# Minibinder variants against a streptococcal DUF6881 protein

The target is a DUF6881 domain-containing protein from Streptococcus.

Target sequence: MKYYRTYWLQDKPDFPTWIFSEVGIDRLDTRRLEIFNNGSAKYFDSRTPFEIGVSQYPENLDELNDGGELFIKEITLEEFEEALSHYDLNSILS

Starting design, a minibinder of 64 residues: RRRGGRIMTREERDEFIRLIREIARRKFPGNGVKANYYLAVAIDLIAQVDDPEDAREIIEEVFR

A model of the two together, with the target as the first chain:
């Protein structure tokens, strides 16, 4: 498993600002936390199967970072779990 | 264009969800961040409508 944190630079209020992702060997996400500017959040995992695992994360993150609006970096499992720990995941499961 | 107030069947909802996933994958190949976001938005929005024509319009707007 690999873990990523993404900042999405945009001025639209209904887009997430921060995204935390767990990505499998096939480069498809298996868990995801989306955090919005207003402090609300949405969570996705195997209980929301239609909303995960749709398109791959590139092996070379520069493919996302070079677009000037996504800023993605690899994080540890511990950093990923720490981000999730701030939320009641069942209450924000989408 | 006409809205007859028709209610989508469960089978039609499943077909729209499969279509949304295919469109997101094709629109954002190798960009799991954007693909996942736009897909989740589209699924959430079509869950709020009953008429398949409204669902079709939502999908077109989300993926322009």
């Amino acid at each position: 498993m690999k873990y990523y944190r993404t900042y999405w630079l945009q001025d639209k209020p209904d887009f997430p600002t921060w995204i935390f992702s767990e990505v499998g060997i096939d480069r498809l996400d298996t868990r995801r936390l989306e955090i919005f500017n207003n402090g609300s959040a949405k969570y996705f995992d195997s209980r929301t199967p239609f909303e995960i695992g749709v398109s791959q994360y590139p092996e070379n993150l520069d493919e996302l970072n070079d677009g000037g609006e996504l800023f993605i970096k690899e994080i540890t499992l511990e950093e990923f779990e720490e981000a999730l720990s701030h939320y009641d995941l069942n209450s924000i499961l989408s | 264009r006409r809205r007859g107030g028709r209610i989508m069947t469960r089978e039609e909802r499943d077909e729209f969800i499969r279509l949304i996933r295919e469109i997101a994958r094709r629109k954002f190949p190798g960009n799991g961040v954007k693909a996942n976001y736009y897909l989740a938005v589209a699924i959430d929005l079509i869950a709020q409508v009953d008429d398949p024509e409204d669902a079709r319009e939502i999908i077109e707007e989300v993926f322009r």

The site on the target spans strands bearing Trp8, Glu34 and Phe44, a helical segment with Phe50 and Glu51, and loops that include Asp14 to Pro16 and Val54 to Pro58. The binder meets it with two helices and their connecting loop. All structures here are computed models, and the binding outcomes are predictions drawn from them, not measurements.

## 1. Gly32Asp

Carrying Gly32Asp, the modelled complex appears far less stable than that of the starting design. Binder Gly32, at the start of helix 2, makes a backbone-to-backbone hydrogen bond with target Gln56, whereas the variant cannot be placed reliably. Such a close approach probably leaves little room for a side chain. Glycine stays.

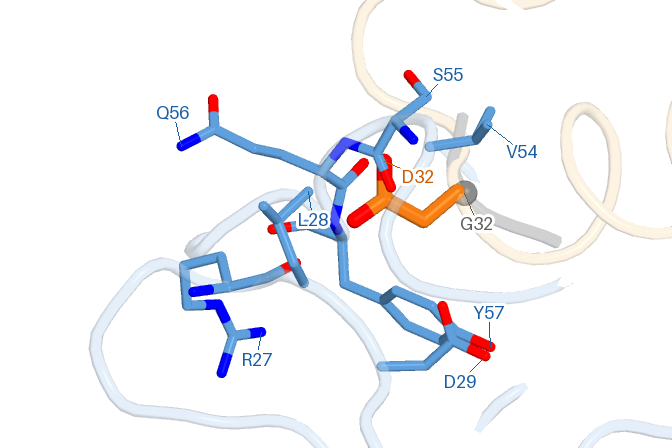
Gly32Asp laid onto the earlier pose, with the old residue gray, the new side chain orange, and target residues including Asp29, Ser55 and Gln56 blue. Throughout, dashed lines are the polar contacts of just the one model drawn; the text counts only contacts that most of the models share.

## 2. Val41Leu

Under Val41Leu, predicted binding is better. Neither side chain at this helix 2 position touches the target consistently, and binder Lys34 stops packing against target Glu69, so the contacts do not explain the gain. Leucine's greater preference for helices may contribute. The mutation is carried forward.

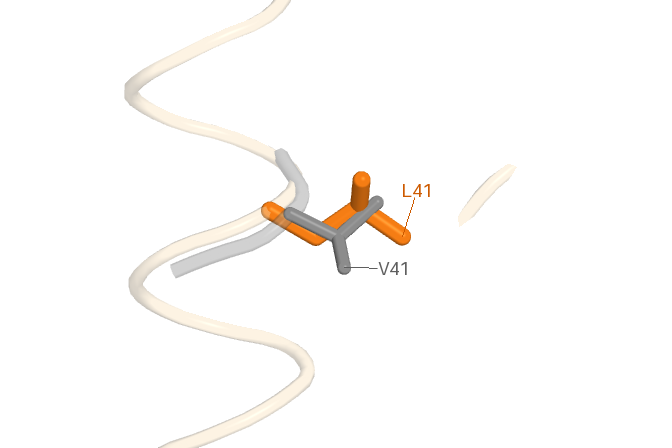
Val41Leu, with no target residue near enough to be drawn.

## 3. Arg21Ile

Following Arg21Ile, computed affinity drops sharply relative to the best design so far. Binder Arg21, in helix 1, lies against target Val54 and hydrogen-bonds to the backbone of Gly53. Isoleucine keeps only the packing, and the binder's loop also loses its bonds to target Ser55. A long side chain that donates hydrogen bonds seems to matter here, and arginine is retained.

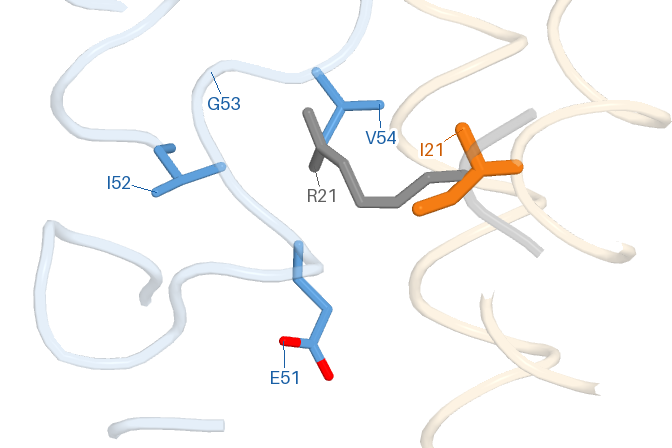
Arg21Ile beside target Glu51, Ile52, Gly53 and Val54.

## 4. Phe28Gln, Tyr37Ser and Leu39Ile

With Phe28Gln, Tyr37Ser and Leu39Ile, the modelled complex appears more stable than with the best design so far. In the binder's loop, position 28 gives up its backbone hydrogen bond to target Ser55. In helix 2, Ile39 touches target Val54 as leucine does.

Binder Ser37 keeps the tyrosine's contacts with target Trp8 and Pro16, loses those with Asp14 and Phe15, and hydrogen-bonds to Glu34, whose carboxylate suits a hydroxyl. Elsewhere, binder Asn36 gains a bond to the backbone of target Ser55 and binder Leu41 reaches target Asp14, while binder Arg21, Arg25 and Gly30 lose hydrogen bonds. All three mutations are kept, though none can be credited alone.

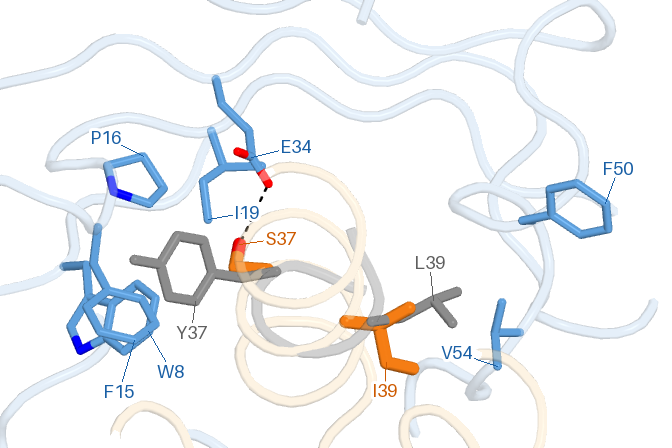
Tyr37Ser and Leu39Ile among target residues including Trp8, Pro16, Glu34 and Val54.

## 5. Asn31Gln

Under Asn31Gln, binding is predicted to be worse. Either amide at this binder loop position rests against target Leu64, but in the variant binder Asn36 loses its hydrogen bond to target Asp29 and its packing with Ser55. The longer side chain may shift how the neighbouring helix sits. Asparagine stays.

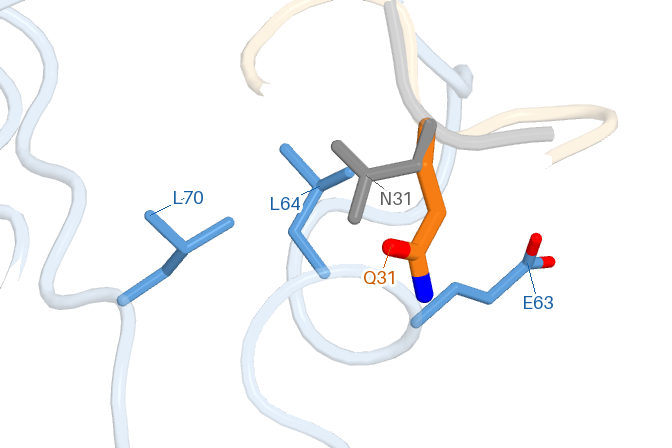
Asn31Gln near target Glu63, Leu64 and Leu70.

## 6. Asp14Leu

Following Asp14Leu in the binder, expected affinity increases over the best design so far. The aspartate in helix 1 has no lasting contact with the target, while leucine packs against target Phe50. Binder Val33 also picks up target Thr6. Covering the aromatic ring with a nonpolar side chain plausibly accounts for the gain. Leu14 is carried forward.

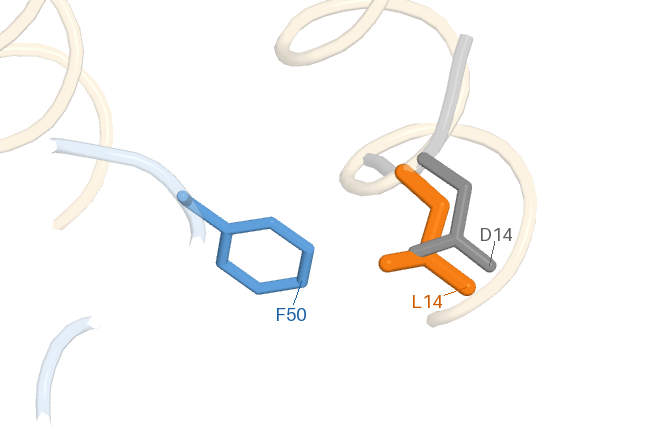
Binder Asp14Leu next to target Phe50.

## 7. Arg25Ser, Gly30Asp and Asn31Phe

Carrying Arg25Ser, Gly30Asp and Asn31Phe, the complex is predicted to be much less stable. Binder position 25, in helix 1, only grazes the target before and after. In the loop, Asp30 loses the glycine's faint contacts with target Gln56, Pro58 and Leu64, and Phe31 loses the asparagine's packing against Leu64. The bulkier loop may no longer fit, but the individual effects cannot be separated. None is kept.

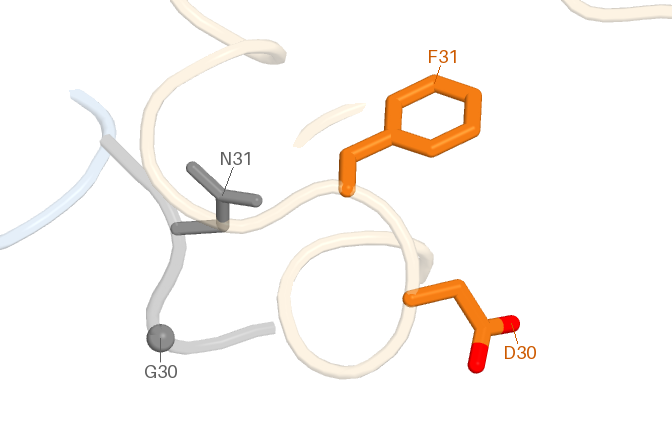
Asn31Phe and Gly30Asp, with the old binder laid onto the new pose and no target residue close enough to draw.

## 8. Gln28Arg, Tyr38Glu and Ala40Val

Under Gln28Arg, Tyr38Glu and Ala40Val, computed binding is far worse. Binder position 28 still just brushes target Ser55, and position 40 still meets target Phe44 and Glu51. Binder Glu38 keeps the tyrosine's contact with target Phe15 but loses Trp8, and binder Val33 comes away from target Leu64 and Leu70. A carboxylate is probably a poor partner for this aromatic patch, although the other mutations may share the cost. All three are dropped.

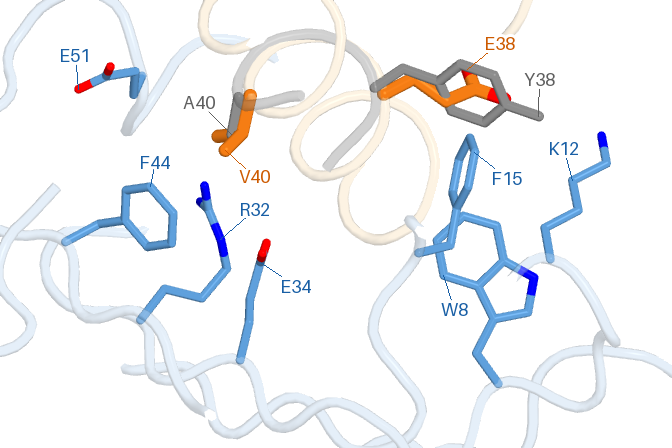
Ala40Val and Tyr38Glu with target residues including Trp8, Phe15, Phe44 and Glu51.

## 9. Ile39Thr

After Ile39Thr, predicted affinity is roughly maintained. Both side chains are branched near the backbone, and both reach target Val54 from helix 2. Binder Arg21 gains hydrogen bonds to the backbone of target Ile52 and Gly53, while binder Val33 loses target Thr6 and Leu64. These shifts may offset each other. The best design so far keeps Ile39.

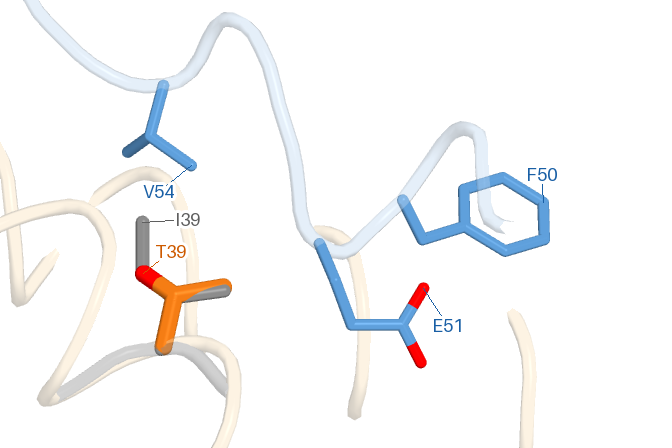
Ile39Thr beside target Phe50, Glu51 and Val54.

## 10. Ser37Phe

With Ser37Phe, the modelled complex appears far less stable. Binder Ser37 sits against target Trp8 and Pro16 and bonds to Glu34; the variant has no dependable binding arrangement. Size alone is an incomplete explanation, since tyrosine occupies this position in the starting design. A rigid ring without a hydroxyl may fit poorly in the interface as it now stands. Serine stays.

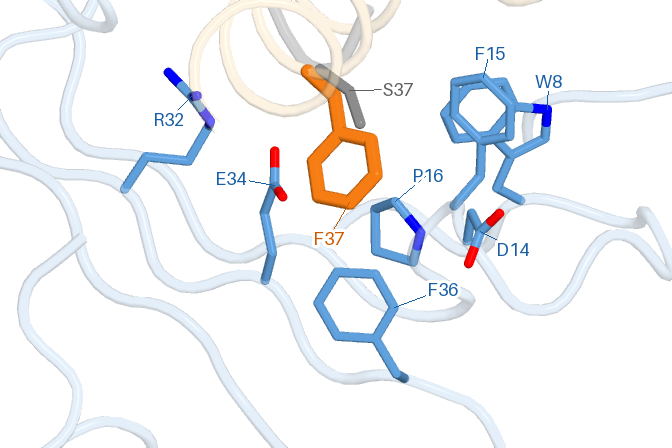
Ser37Phe superposed on the earlier pose, near target Trp8, Phe15, Pro16 and Glu34.

## 11. Asn31Gln

Under Asn31Gln, now in a binder that carries Leu14, predicted binding is far worse. Position 31 still touches target Leu64, but binder Val33 no longer does, and binder Asn36 again loses its bond to target Asp29. As in trial 5, the extra methylene may disturb the start of helix 2. The mutation is not kept.

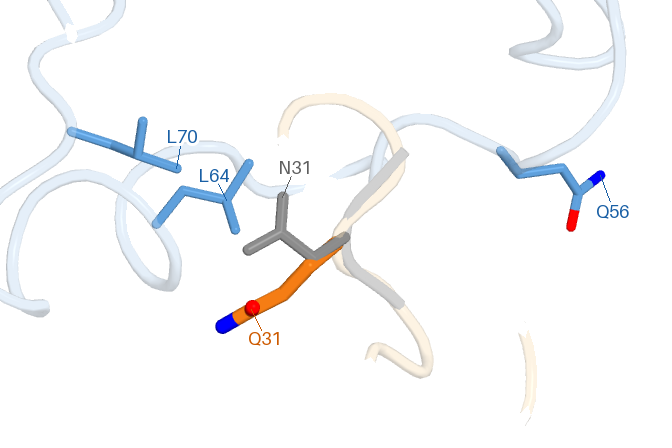
Asn31Gln with target Gln56, Leu64 and Leu70.

## 12. Arg21Val, Gly32His and Asn36Trp

Following Arg21Val, Gly32His and Asn36Trp, computed affinity falls steeply. In the best design so far, these binder positions all form hydrogen bonds: Arg21 to the backbone of target Phe50, Gly32 to that of Gln56, and Asn36 to target Asp29, Arg32 and Ser55. The variant's placement is too uncertain to read contacts from. Lost polar groups and added bulk are both plausible causes, and the set is discarded.

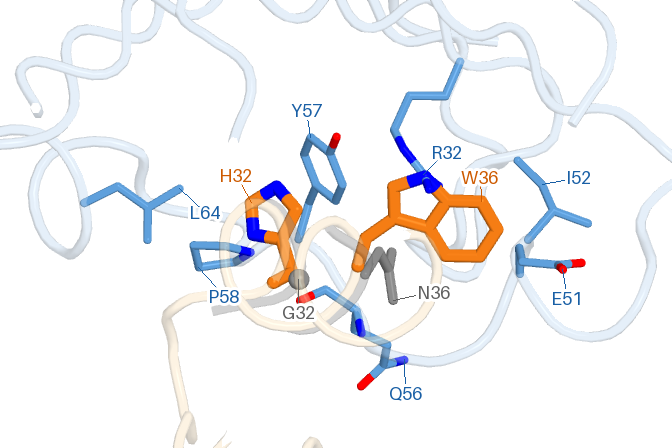
Asn36Trp and Gly32His laid onto the earlier pose, among target residues including Arg32, Glu51, Gln56 and Tyr57.

## 13. Leu14Met

Carrying Leu14Met, the modelled complex appears about as stable as with the best design so far. Methionine takes over the leucine's contact with target Phe50. This suggests that binder position 14 needs a nonpolar side chain with enough reach more than one exact shape. Leucine remains.

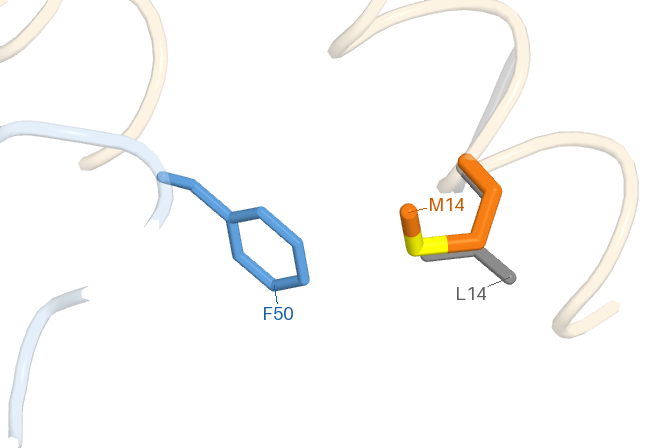
Leu14Met alongside target Phe50.

## 14. Ser37Leu

Under Ser37Leu, predicted binding is essentially unaffected. Leucine still meets target Trp8 and Pro16, and trades the hydrogen bond with Glu34 for packing against Glu34 and Ile19. Binder Val33 loses target Thr6 and Leu70, and binder Asn36 loses its bond to target Asp29. The added nonpolar contact may compensate, so losing the Asp29 bond need not mean a net penalty. Ser37 is retained.

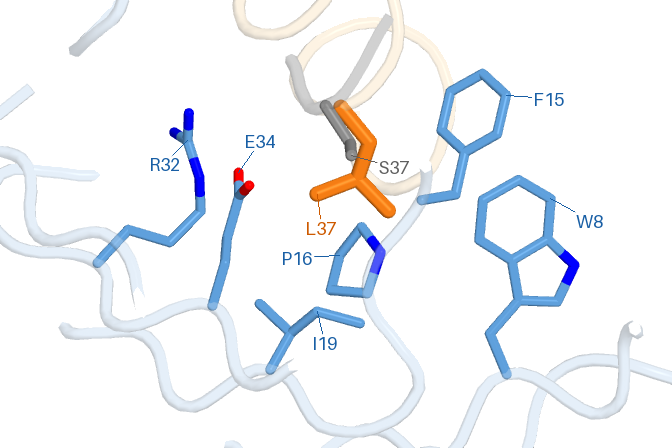
Ser37Leu among target residues including Trp8, Pro16, Ile19 and Glu34.

## 15. Asn36Ile

After Asn36Ile, expected affinity decreases greatly. From helix 2, the side chain of binder Asn36 hydrogen-bonds to target Asp29 and the backbone of Ser55, while its own backbone bonds to target Arg32. The isoleucine variant yields no trustworthy docked structure. A branched hydrocarbon probably leaves polar groups in this part of the target covered and without partners. Asparagine stays.

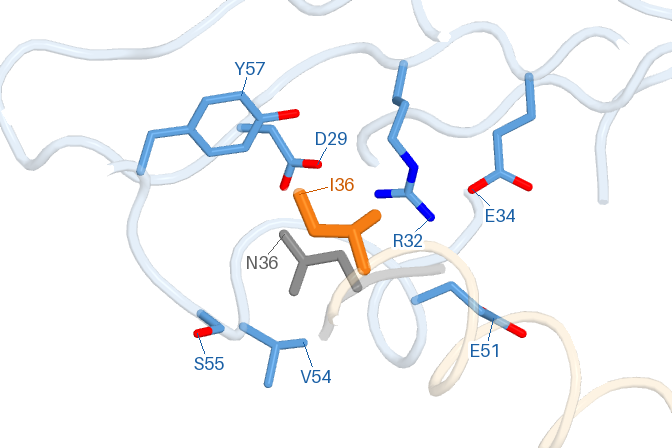
Asn36Ile placed on the earlier pose, near target Asp29, Arg32 and Ser55.

## 16. Tyr38Trp

With Tyr38Trp, the computed complex appears less stable. Binder Tyr38, in helix 2, lies against both target Trp8 and Phe15, whereas tryptophan touches only Phe15. Glutamate loses the same contact in trial 8. Being aromatic is apparently not enough, and the ring may need the shape to span both residues. Tyrosine is kept.

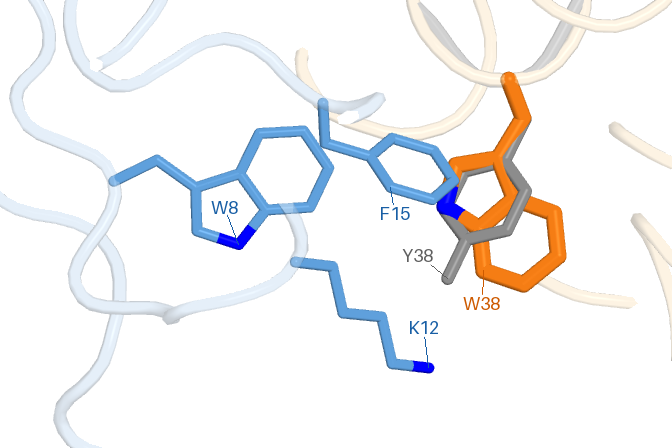
Tyr38Trp beside target Trp8, Lys12 and Phe15.

## 17. Asn31His

Under Asn31His, modelled binding is worse. Histidine preserves the loop's contact with target Leu64, and binder Arg25 gains packing with target Val54. However, binder Asn36 loses its bond to target Asp29, and binder Ser37 leaves target Trp8. As with glutamine, a larger residue here may unsettle helix 2. Asn31 remains.

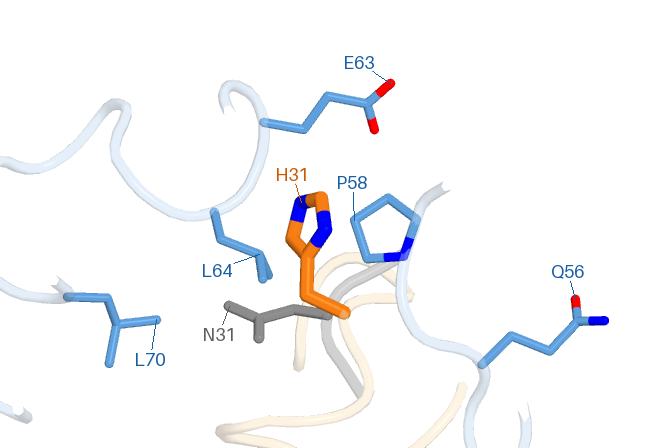
Asn31His near target Gln56, Pro58, Glu63, Leu64 and Leu70.

## 18. Arg21Val

Following Arg21Val, predicted affinity drops far below that of the best design so far. Binder Arg21 bonds to the backbone of target Phe50 and runs along Val54, while the valine variant finds no well-defined position on the target. Together with trial 3, this suggests that a short nonpolar side chain cannot replace arginine's reach and polar tip. Arginine stays.

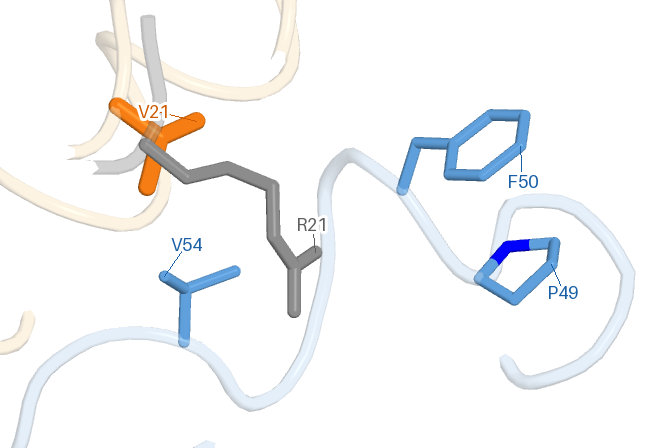
Arg21Val overlaid on the earlier pose, with target Pro49, Phe50 and Val54.

## 19. Ile17Leu

Carrying Ile17Leu, the modelled complex appears less stable. Both isomers touch target Phe50 from helix 1. With leucine, however, binder Arg21 and Asn36 lose their bonds to target Phe50 and Asp29 respectively, and binder Val33 loses target Leu64. The different branching may alter how the binder is seated. Isoleucine is retained.

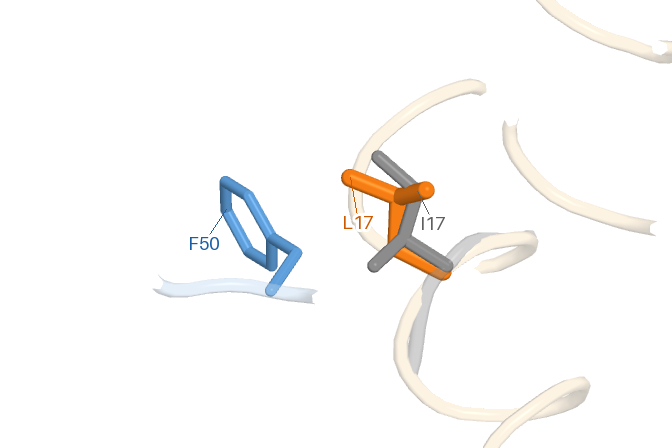
Ile17Leu next to target Phe50.

## The final design

The best design overall is the one from trial 6, carrying Asp14Leu, Phe28Gln, Tyr37Ser, Leu39Ile and Val41Leu. It is predicted to bind far better than the starting design, and its interface is modelled with confidence.

Final sequence: RRRGGRIMTREERLEFIRLIREIARRKQPGNGVKANSYIALAIDLIAQVDDPEDAREIIEEVFR

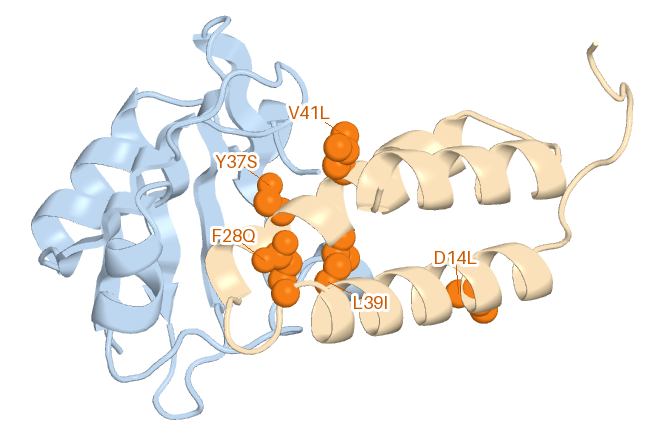
The whole final complex, with the target pale blue, the binder pale orange, and side chains that differ from the start as orange spheres.

## What this target wants from a binder

On helix 1, the predictions favor nonpolar cover for target Phe50, with leucine or methionine at binder position 14 and isoleucine over leucine at 17. They favor arginine at 21, where it reaches the target's backbone, and strongly disfavor isoleucine or valine there.

Around the start of helix 2, they favor compact binder residues: Asn31 against target Leu64, Gly32 pairing with the backbone of target Gln56, and Asn36 bridging target Asp29 and Ser55. The changes to avoid are enlarging position 31, adding a side chain at 32 and making 36 hydrophobic.

Further along helix 2, binder Tyr38 is preferred across target Trp8 and Phe15. Binder position 37 accepts serine or leucine but fares poorly with phenylalanine, 39 accepts isoleucine or threonine, and 41 does better with leucine than valine. The final model also has packing from binder Val33, Ala40 and Ile43, and salt bridges from binder Lys34 to target Glu69 and from binder Asp44 to target Lys42, although no trial tests these positions on their own.